# Antibody variants against a Pseudomonas monooxygenase

The target is antibiotic biosynthesis monooxygenase from the Pseudomonas aeruginosa group.

Target sequence: MPALNPASHVVSIRARRGQSQLLGQRLHALALLGRAVPGCLRYEVSQAGEDADLWLIHSAWSDEDALLAHLCGEAQRVFAEVLWQALAATLEIEERIL

Starting antibody Fv, with heavy (H:) and light (L:) chains each numbered sequentially: VH: QVQLQESGPGLVKPSETLSLTCTVSGFSVSRRHLHWVRQAPGKGLEWLGVIYHSGKTNYNTPFTSRLTISVDTSKNQFSLKLSSVTAADTAVYYCARYRRGRIDHWGQGTLVTVSS VL: EIVLTQSPDFQSVTPKEKVTITCRASQSPSFLFHWYQQKPDQSPKLLIKHIVTLDSGIPSRFSGSGSGTDFTLTINSLEAEDAATYYCQQLHNMLLTFGQGTKLEIK

Computed backbone of the complex, before any changes:
Amino acid sequence: MPALNPASHVVSIRARRGQSQLLGQRLHALALLGRAVPGCLRYEVSQAGEDADLWLIHSAWSDEDALLAHLCGEAQRVFAEVLWQALAATLEIEERIL
Amino acid sequence: QVQLQESGPGLVKPSETLSLTCTVSGFSVSRRHLHWVRQAPGKGLEWLGVIYHSGKTNYNTPFTSRLTISVDTSKNQFSLKLSSVTAADTAVYYCARYRRGRIDHWGQGTLVTVSS
Amino acid sequence: EIVLTQSPDFQSVTPKEKVTITCRASQSPSFLFHWYQQKPDQSPKLLIKHIVTLDSGIPSRFSGSGSGTDFTLTINSLEAEDAATYYCQQLHNMLLTFGQGTKLEIK
């Protein structure tokens, strides 16, 4: 079967109290950069349901190598910065292939 | 309950092949990335390699010519073979499950001694 | 490949002290950076994941921080049960490496 299932990746990030709007700005900026990366099929940032402090980053990639290059590049920088600068309290990788 | 258990011979002669099996329960070997890590007596942790859920492998550079990691889905096991062993390969060998960006479960470890 | 260098290799510590362990990467790793605790004759145990996040059941006296190439594990009030060897670990370009370890012993 020649179905090319994209590599998908979901990250959940919980904002610290009062930081959700700034965190969201940083994550939306990352999504703009991510959509421009070769191999990116989709890059979405949204808040999770009823919880305004919980952010979800969904991305889909043509292959695992494209996803990993992104995770080790700009995503690394942004995710580390939001954790270090106390914008985010936690970061979790949701269960997905990869 | 997630469990991983290493098994295999505790003594291997130099130049022979070290062969270990990790038997897992609480998850399917076909749905996770699975790692082998070793620790020489009194030393630190050394990553050997991974087999991805897809069946692809990636090995630490020093081991690329000697290491094979494989999976047996029907037995829910994965294995390690390390050829041409020397005394430097004496270590405790751990199997481990990778999930959500990190290793979340380790086996108990099994000591393999390489000696004449 | 990224080399992780921990400091110190060994430290003799007193209960209730604040203990700091550092891990320096040869180049900036991903946020897939973690700390493990290993007690004598036991398997490693995940302690802190993704630089800062405590794993489930880990006491709040443990904390992690860092960015770029410099990472820190802190124990704010050491307990006797914290005597163990601590390892940092990173994943970059699908290559996984560990620091050499930091052994803490109670004075």

Every structure and outcome here is a computed prediction, and none has been measured in an experiment.

## Design 1

With H:arginine 32 to aspartate, H:arginine 100 to serine, L:proline 29 to alanine and L:leucine 32 to alanine, we'd expect weaker binding than from the template, meaning the best design so far.

In the template, H:Arg32 forms a salt bridge with target Glu95 and H:Arg100 rests against target Ile93, while L:Pro29 and L:Leu32 only graze the target. The variant cannot be placed reliably. Aspartate facing glutamate may turn attraction into repulsion, but the four effects cannot be separated.

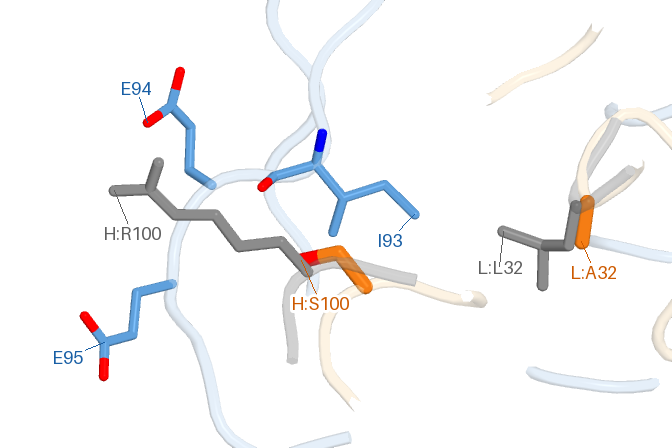
H:arginine 100 to serine and L:leucine 32 to alanine on the template's pose, with old side chains gray, new ones orange and target Ile93, Glu94 and Glu95 blue. Each close-up shows one of several predicted models, with close polar atoms joined by dashes; only those that persist from model to model count as bonds in the text.

## Design 2

Introduce L:isoleucine 51 to arginine and what you get is a decline in predicted binding.

L:Ile51, in CDR-L2, lightly touches target Ala80. The new pose is uncertain, but a long, charged side chain plausibly suits this small nonpolar contact poorly. Isoleucine stays.

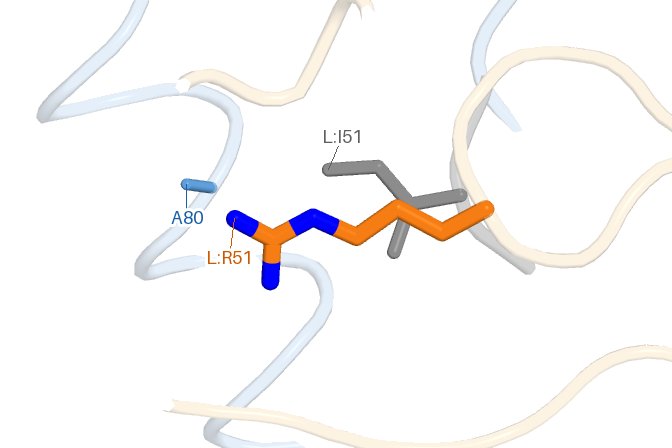
L:isoleucine 51 to arginine beside target Ala80.

## Design 3

For the binder carrying L:serine 30 to aspartate, modelled association is disfavored relative to the template.

L:Ser30, in CDR-L1, brushes Leu71, Cys72 and Gln76 on the target's helical surface. No dependable pose emerges for the variant. None of those neighbors offers a positive charge, so a carboxylate may lose water without compensation.

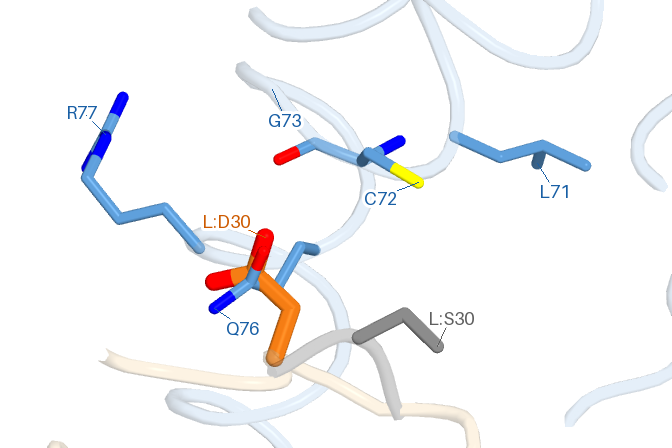
L:serine 30 to aspartate on the template's pose, near target Leu71, Cys72 and Gln76.

## Design 4

With L:serine 28 to threonine, L:serine 30 to glutamine, L:phenylalanine 31 to tyrosine and L:threonine 53 to leucine, engagement with the target is expected to fade.

L:Phe31 lies against target Leu71, Gln76, Phe79, Leu91 and Ile93, a mostly hydrophobic patch that may not welcome a hydroxyl. The other three positions make little or no contact. With the variant's placement unresolved, blaming tyrosine remains a guess.

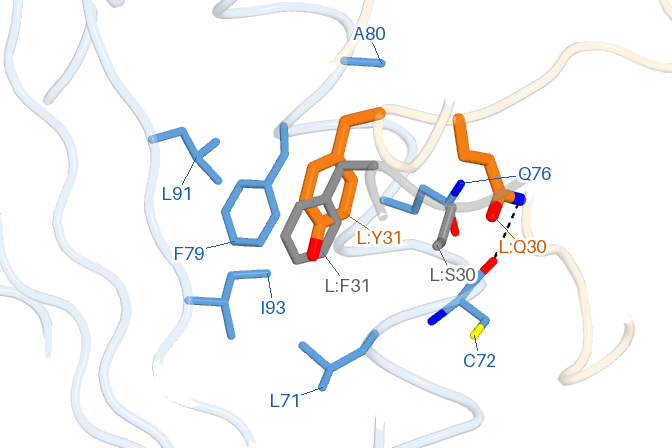
L:phenylalanine 31 to tyrosine and L:serine 30 to glutamine among target Leu71, Gln76, Phe79 and Leu91.

## Design 5

Combining H:histidine 33 to isoleucine, H:arginine 100 to glutamate, L:isoleucine 51 to histidine and L:histidine 92 to valine is predicted to reduce affinity compared with the template.

H:Arg100, in CDR-H3, has the only firm contact of the four, with target Ile93. Glutamates flank that residue, so reversing the charge could cause repulsion, although no trustworthy pose confirms it.

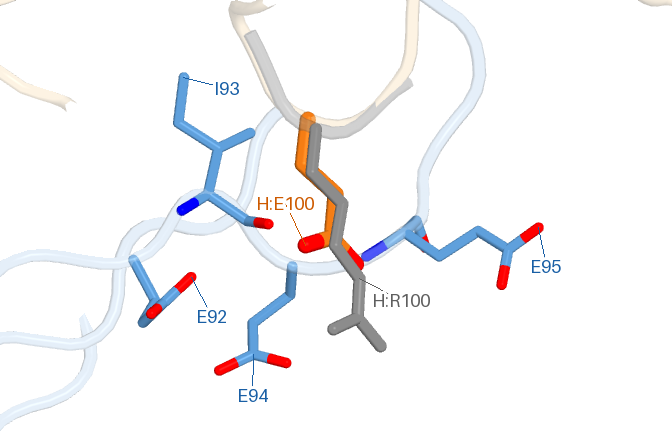
H:arginine 100 to glutamate on the template's pose, beside target Glu92, Ile93, Glu94 and Glu95.

## Design 6

For H:histidine 53 to phenylalanine, H:arginine 99 to leucine and L:lysine 49 to glycine, we'd expect binding to be weaker than the template's.

H:His53 only skims target Glu64, but H:Arg99 and framework residue L:Lys49 form salt bridges with target Glu95 and Glu92, respectively. The new contacts are unknown, yet neither replacement can pair with a charge, which may explain the decline.

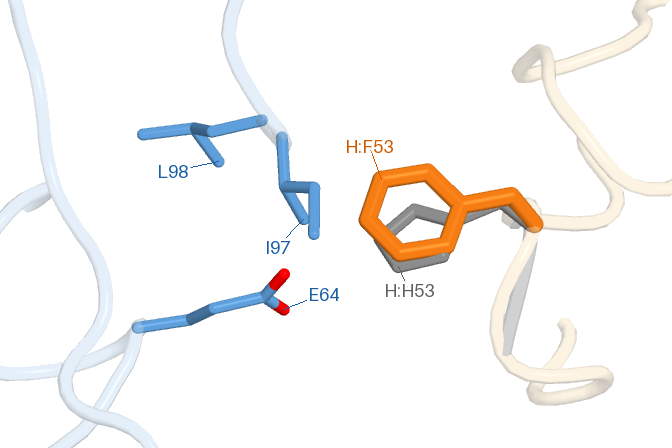
H:histidine 53 to phenylalanine on the template's pose, with target Glu64, Ile97 and Leu98.

## Design 7

Introduce H:arginine 100 to histidine, L:serine 28 to arginine, L:threonine 53 to isoleucine and L:histidine 92 to phenylalanine, and computed binding declines.

The three light-chain positions have at most glancing contacts in the template. Histidine is shorter than H:Arg100 and mostly neutral, so it may suit the acidic strand around target Ile93 less well. The pose is too uncertain to tell.

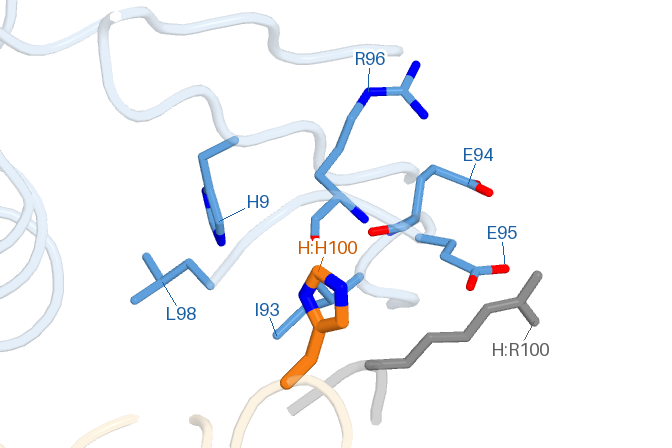
H:arginine 100 to histidine on the template's pose, near target His9, Ile93, Glu94 and Glu95.

## Design 8

For the binder carrying H:histidine 53 to tryptophan, L:proline 29 to asparagine, L:phenylalanine 31 to tryptophan and L:histidine 50 to lysine, predicted association is less favorable than the template's.

L:Phe31 and L:His50 both press against target Leu91 and Ile93. A bulkier ring and a charged amine might each disturb this nonpolar contact, though the variant has no reliable structure to inspect.

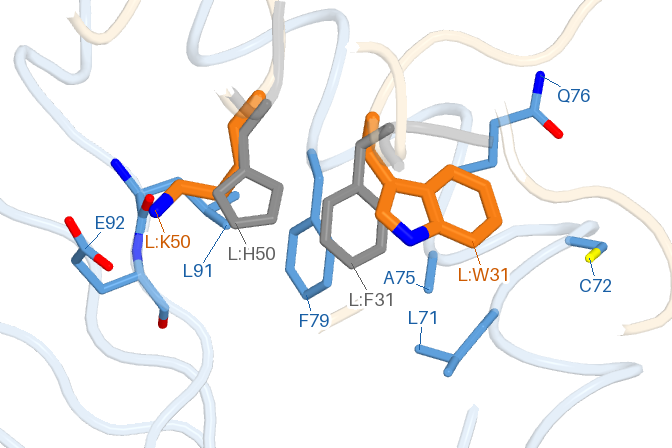
L:phenylalanine 31 to tryptophan and L:histidine 50 to lysine on the template's pose, near target Phe79, Leu91 and Glu92.

## Design 9

With H:histidine 53 to tyrosine, H:arginine 99 to histidine and L:phenylalanine 31 to glycine, modelled engagement likely fades.

Glycine removes the ring that covers the hydrophobic patch around target Phe79, and target Glu95 loses an arginine partner. Lost packing is a reasonable suspect, but the binder's new position is unclear.

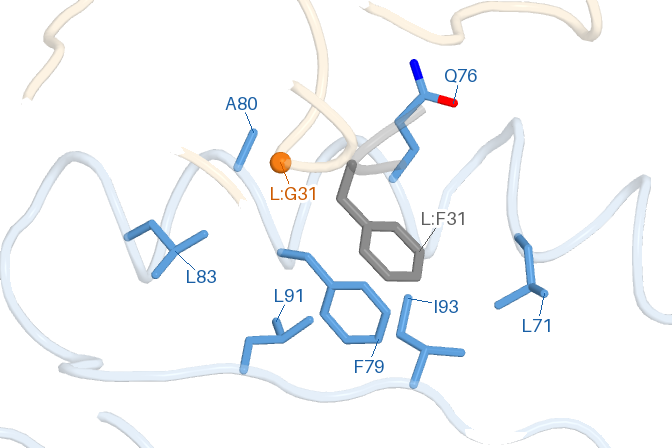
L:phenylalanine 31 to glycine among target Leu71, Phe79, Leu91 and Ile93.

## Design 10

Together, H:histidine 53 to serine, L:phenylalanine 33 to leucine and L:valine 52 to isoleucine are predicted to roughly preserve affinity.

L:Phe33 has no steady target contact, H:His53 grazes target Glu64, and L:Val52 just reaches target Leu83 and Ala89. The variant's pose is unsettled, but these peripheral positions may have little to lose. The starting design remains the template.

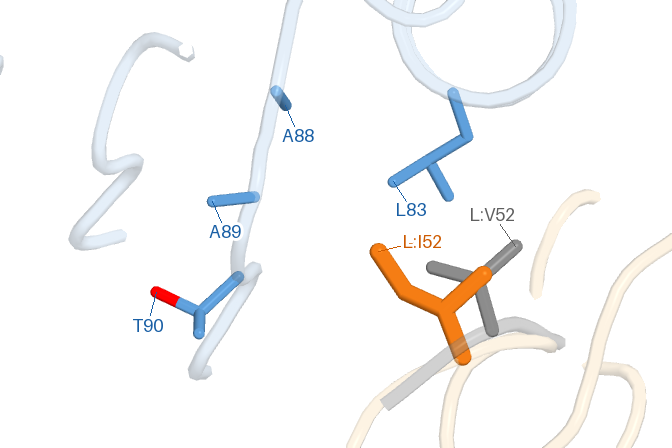
L:valine 52 to isoleucine beside target Leu83 and Ala89.

## Design 11

For H:glycine 101 to tryptophan, we'd expect weaker binding than the template's.

H:Gly101 makes only a faint contact with target Ile93. Tryptophan could crowd the interface or prevent a CDR-H3 backbone shape that glycine permits. Without a credible pose, we cannot choose between these explanations.

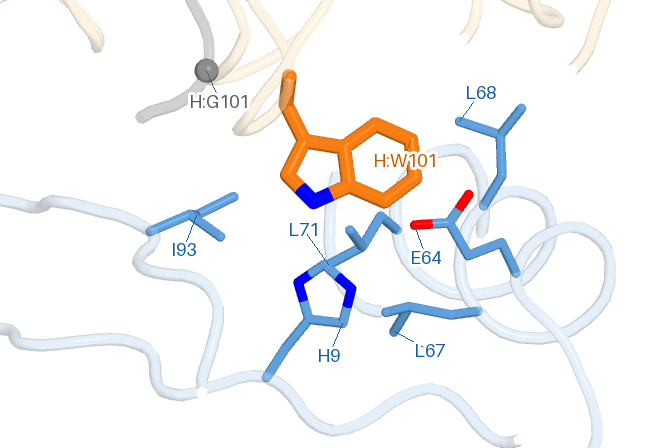
H:glycine 101 to tryptophan with target Leu67, Leu68, Leu71 and Ile93.

## Design 12

Introduce L:methionine 94 to tyrosine and what you get is a large improvement in predicted binding.

At this CDR-L3 position, methionine contacts target Leu68, whereas tyrosine covers Leu68, Ala69 and Cys72. Neighboring L:Asn93 also gains a backbone-to-backbone hydrogen bond with target Cys72. A broad, rigid ring probably seats the loop on the helix better than a flexible chain does. As the only mutation, it earns the credit, and this design becomes the template.

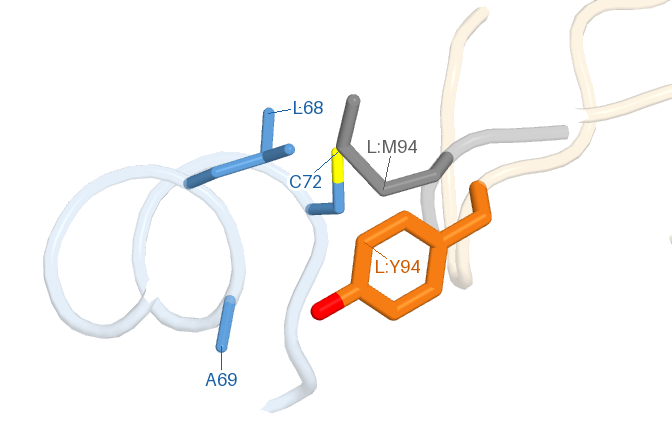
L:methionine 94 to tyrosine against target Leu68, Ala69 and Cys72, with the old binder laid onto the new pose.

## Design 13

For the binder carrying L:proline 29 to tryptophan, L:histidine 50 to tyrosine and L:tyrosine 94 to phenylalanine, computed association is strongly favored over the template's.

Where proline only brushes target Arg77 and Ala80, L:Trp29 lies against Glu81 and Trp84 and makes a backbone hydrogen bond to Gln76. L:Tyr50 keeps histidine's contacts with target Leu91 and Ile93 and adds Glu92. L:Phe94 covers the same residues as tyrosine, suggesting that the ring matters more than the hydroxyl.

The pose also shifts. H:Arg31 gains packing and a hydrogen bond with target Asn5, and H:Arg32 pairs with target Glu64. H:His53 leaves that glutamate, and the salt bridges from H:Lys56 to target Asp65 and H:Arg99 to target Glu95 disappear. Broader aromatic packing may explain the gain, but no mutation is isolated. All three enter the new template.

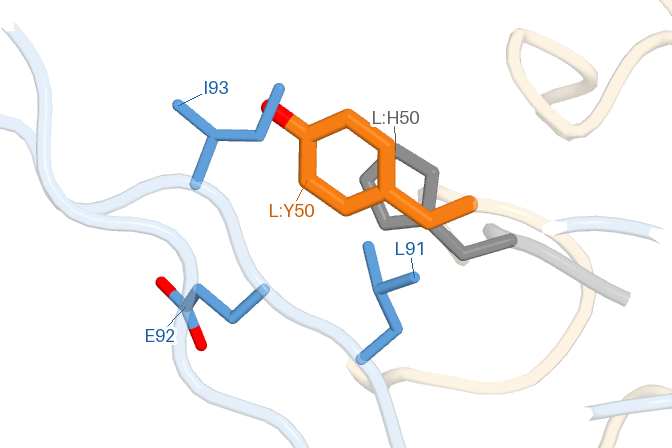
L:histidine 50 to tyrosine against target Leu91, Glu92 and Ile93.

## Design 14

With H:serine 54 to alanine, H:arginine 99 to phenylalanine and H:arginine 100 to tyrosine, engagement is predicted to fade.

Alanine loses serine's hydrogen bonds to target Asp65. H:Phe99 trades a salt bridge with target Glu64 for packing against Glu95. H:Tyr100 reaches target His9, Leu67 and Leu71 but gives up arginine's hydrogen bonds to the backbone of Glu94 and Glu95. Elsewhere, H:Arg32 gains a salt bridge with target Glu95 and H:His33 leaves target Leu68. The new contacts apparently do not repay the lost polar bonds, and design 13 remains the template.

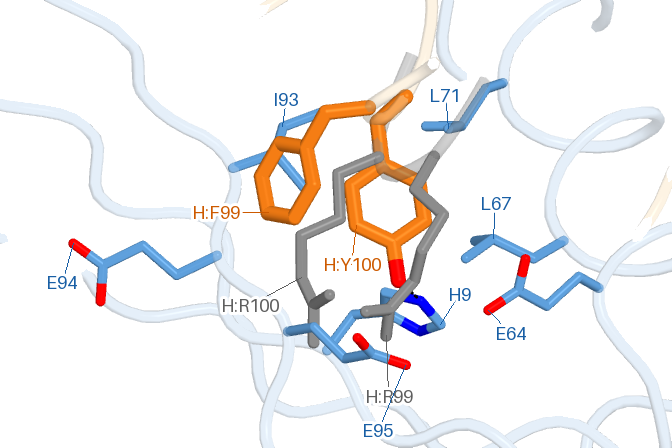
H:arginine 100 to tyrosine and H:arginine 99 to phenylalanine near target His9, Glu64, Ile93 and Glu95.

## Design 15

Compared with the template, L:phenylalanine 31 to valine, L:lysine 49 to glutamine and L:isoleucine 51 to valine are predicted to reduce affinity sharply.

L:Val31 retains target Gln76 and Phe79 but loses Ala80, Leu91 and Ile93. Glutamine abandons the salt bridge with target Glu92, and L:Val51 scarcely reaches target Leu83, although L:Val52 now contacts it. Smaller hydrophobic side chains and a missing charge probably loosen the light chain's hold together.

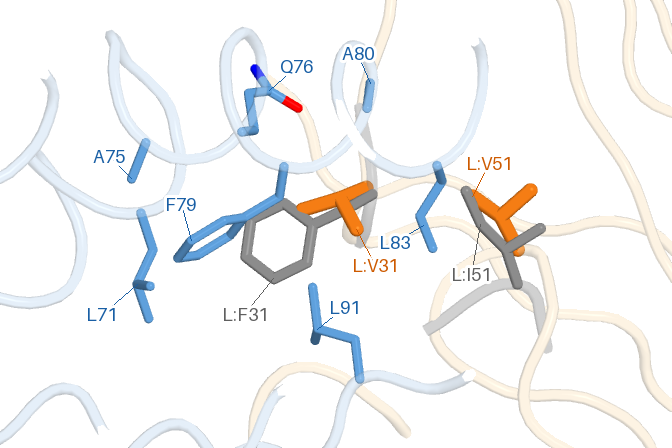
L:phenylalanine 31 to valine and L:isoleucine 51 to valine near target Gln76, Phe79, Leu83 and Leu91.

## Design 16

For H:histidine 53 to threonine, H:arginine 99 to glycine, L:tryptophan 29 to proline and L:phenylalanine 94 to tyrosine, we'd expect stronger binding than the template's.

H:Thr53, in CDR-H2, gives up packing against target Asn5 and Asp63, but keeps the backbone hydrogen bond to Asp65 and adds one from its hydroxyl. H:Arg32 regains its salt bridge with target Glu95.

Against this, H:Gly99 and L:Pro29 hold no steady contacts, L:Tyr94 loses target Ala69, H:Tyr52 leaves target Leu68, and H:Arg31 and H:Arg100 lose hydrogen bonds. Better bonding to target Asp65 may help, but the contacts do not fully explain the gain. All four mutations pass into the template.

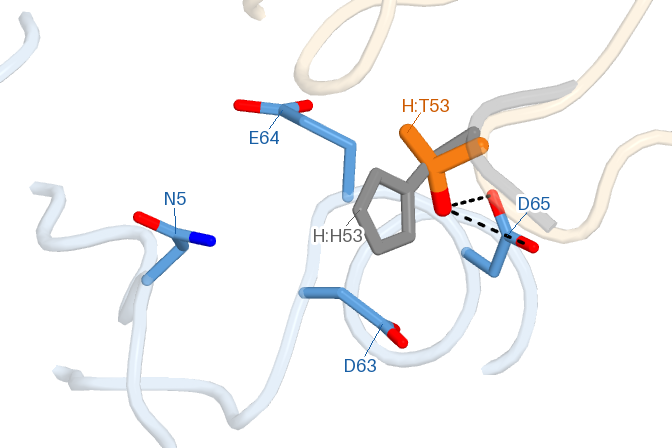
H:histidine 53 to threonine with target Asn5, Asp63, Glu64 and Asp65.

## Design 17

Introduce H:threonine 53 to lysine, L:proline 29 to asparagine, L:serine 30 to histidine and L:lysine 49 to histidine, and predicted binding falls steeply.

H:Lys53 exchanges the hydrogen bonds to target Asp65 for a salt bridge with Glu64, while H:His33 loses target Asp65 and Leu68. L:His30 lacks serine's hydrogen bond to the backbone of target Gln76, and L:Asn29 merely skims the helix. L:His49 holds target Glu92 with a hydrogen bond in place of a salt bridge. New salt bridges from H:Lys56 and H:Arg100 do not rescue the design, suggesting that extra charge pairs cannot simply replace well-fitted contacts.

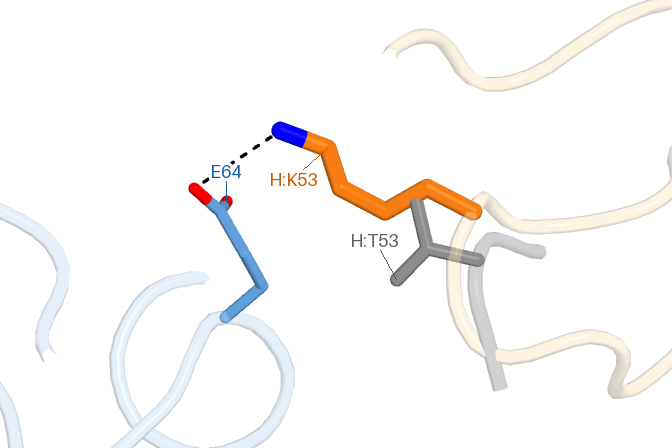
H:threonine 53 to lysine beside target Glu64, with the old binder laid onto the new pose.

## What the predictions favor

Design 16 is the best overall, with far better predicted binding than the start. Its net mutations are H:histidine 53 to threonine, H:arginine 99 to glycine, L:histidine 50 to tyrosine and L:methionine 94 to tyrosine.

Final sequence: VH: QVQLQESGPGLVKPSETLSLTCTVSGFSVSRRHLHWVRQAPGKGLEWLGVIYTSGKTNYNTPFTSRLTISVDTSKNQFSLKLSSVTAADTAVYYCARYGRGRIDHWGQGTLVTVSS VL: EIVLTQSPDFQSVTPKEKVTITCRASQSPSFLFHWYQQKPDQSPKLLIKYIVTLDSGIPSRFSGSGSGTDFTLTINSLEAEDAATYYCQQLHNYLLTFGQGTKLEIK

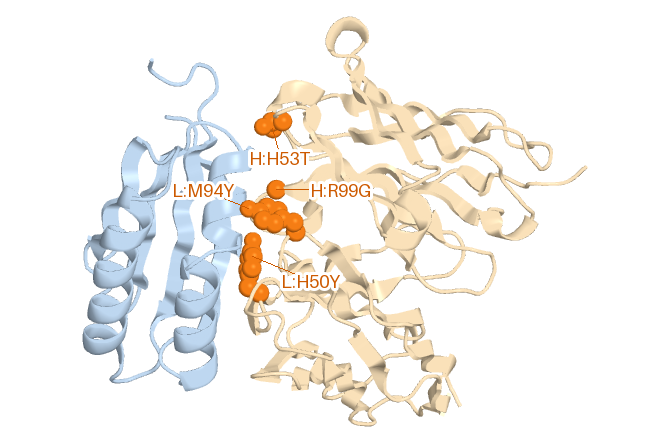
The final complex, with the target pale blue, the binder pale orange and side chains that differ from the start as orange spheres.

In this confidently modelled interface, the predictions favor light-chain aromatic rings on the target's nonpolar surfaces. The clearest case is a tyrosine or phenylalanine at L:94, against target Leu68 and Cys72. L:Phe31 spans target Phe79 and Leu91, while L:Tyr50 covers the strand from Leu91 to Ile93.

They also favor small hydrogen-bonding side chains, with H:Thr53 and H:Ser54 joining H:His33 at target Asp65, and L:Ser30 meeting the backbone of target Gln76. Along the target's acidic strand they favor positive residues: L:Lys49 at Glu92, H:Arg32 at Glu95 and H:Arg100 along Ile93 to Glu95. Not every charge is needed, since the best design does without H:Arg99, and it still leaves H:Asp104 near the like charge of target Glu95.

Single mutations argue against aspartate at L:30, arginine at L:51 and tryptophan at H:101. Every design that replaces L:Phe31, L:Lys49 or H:Arg100 also fares worse, so the predictions favor keeping all three, although that evidence comes entirely from combined mutations.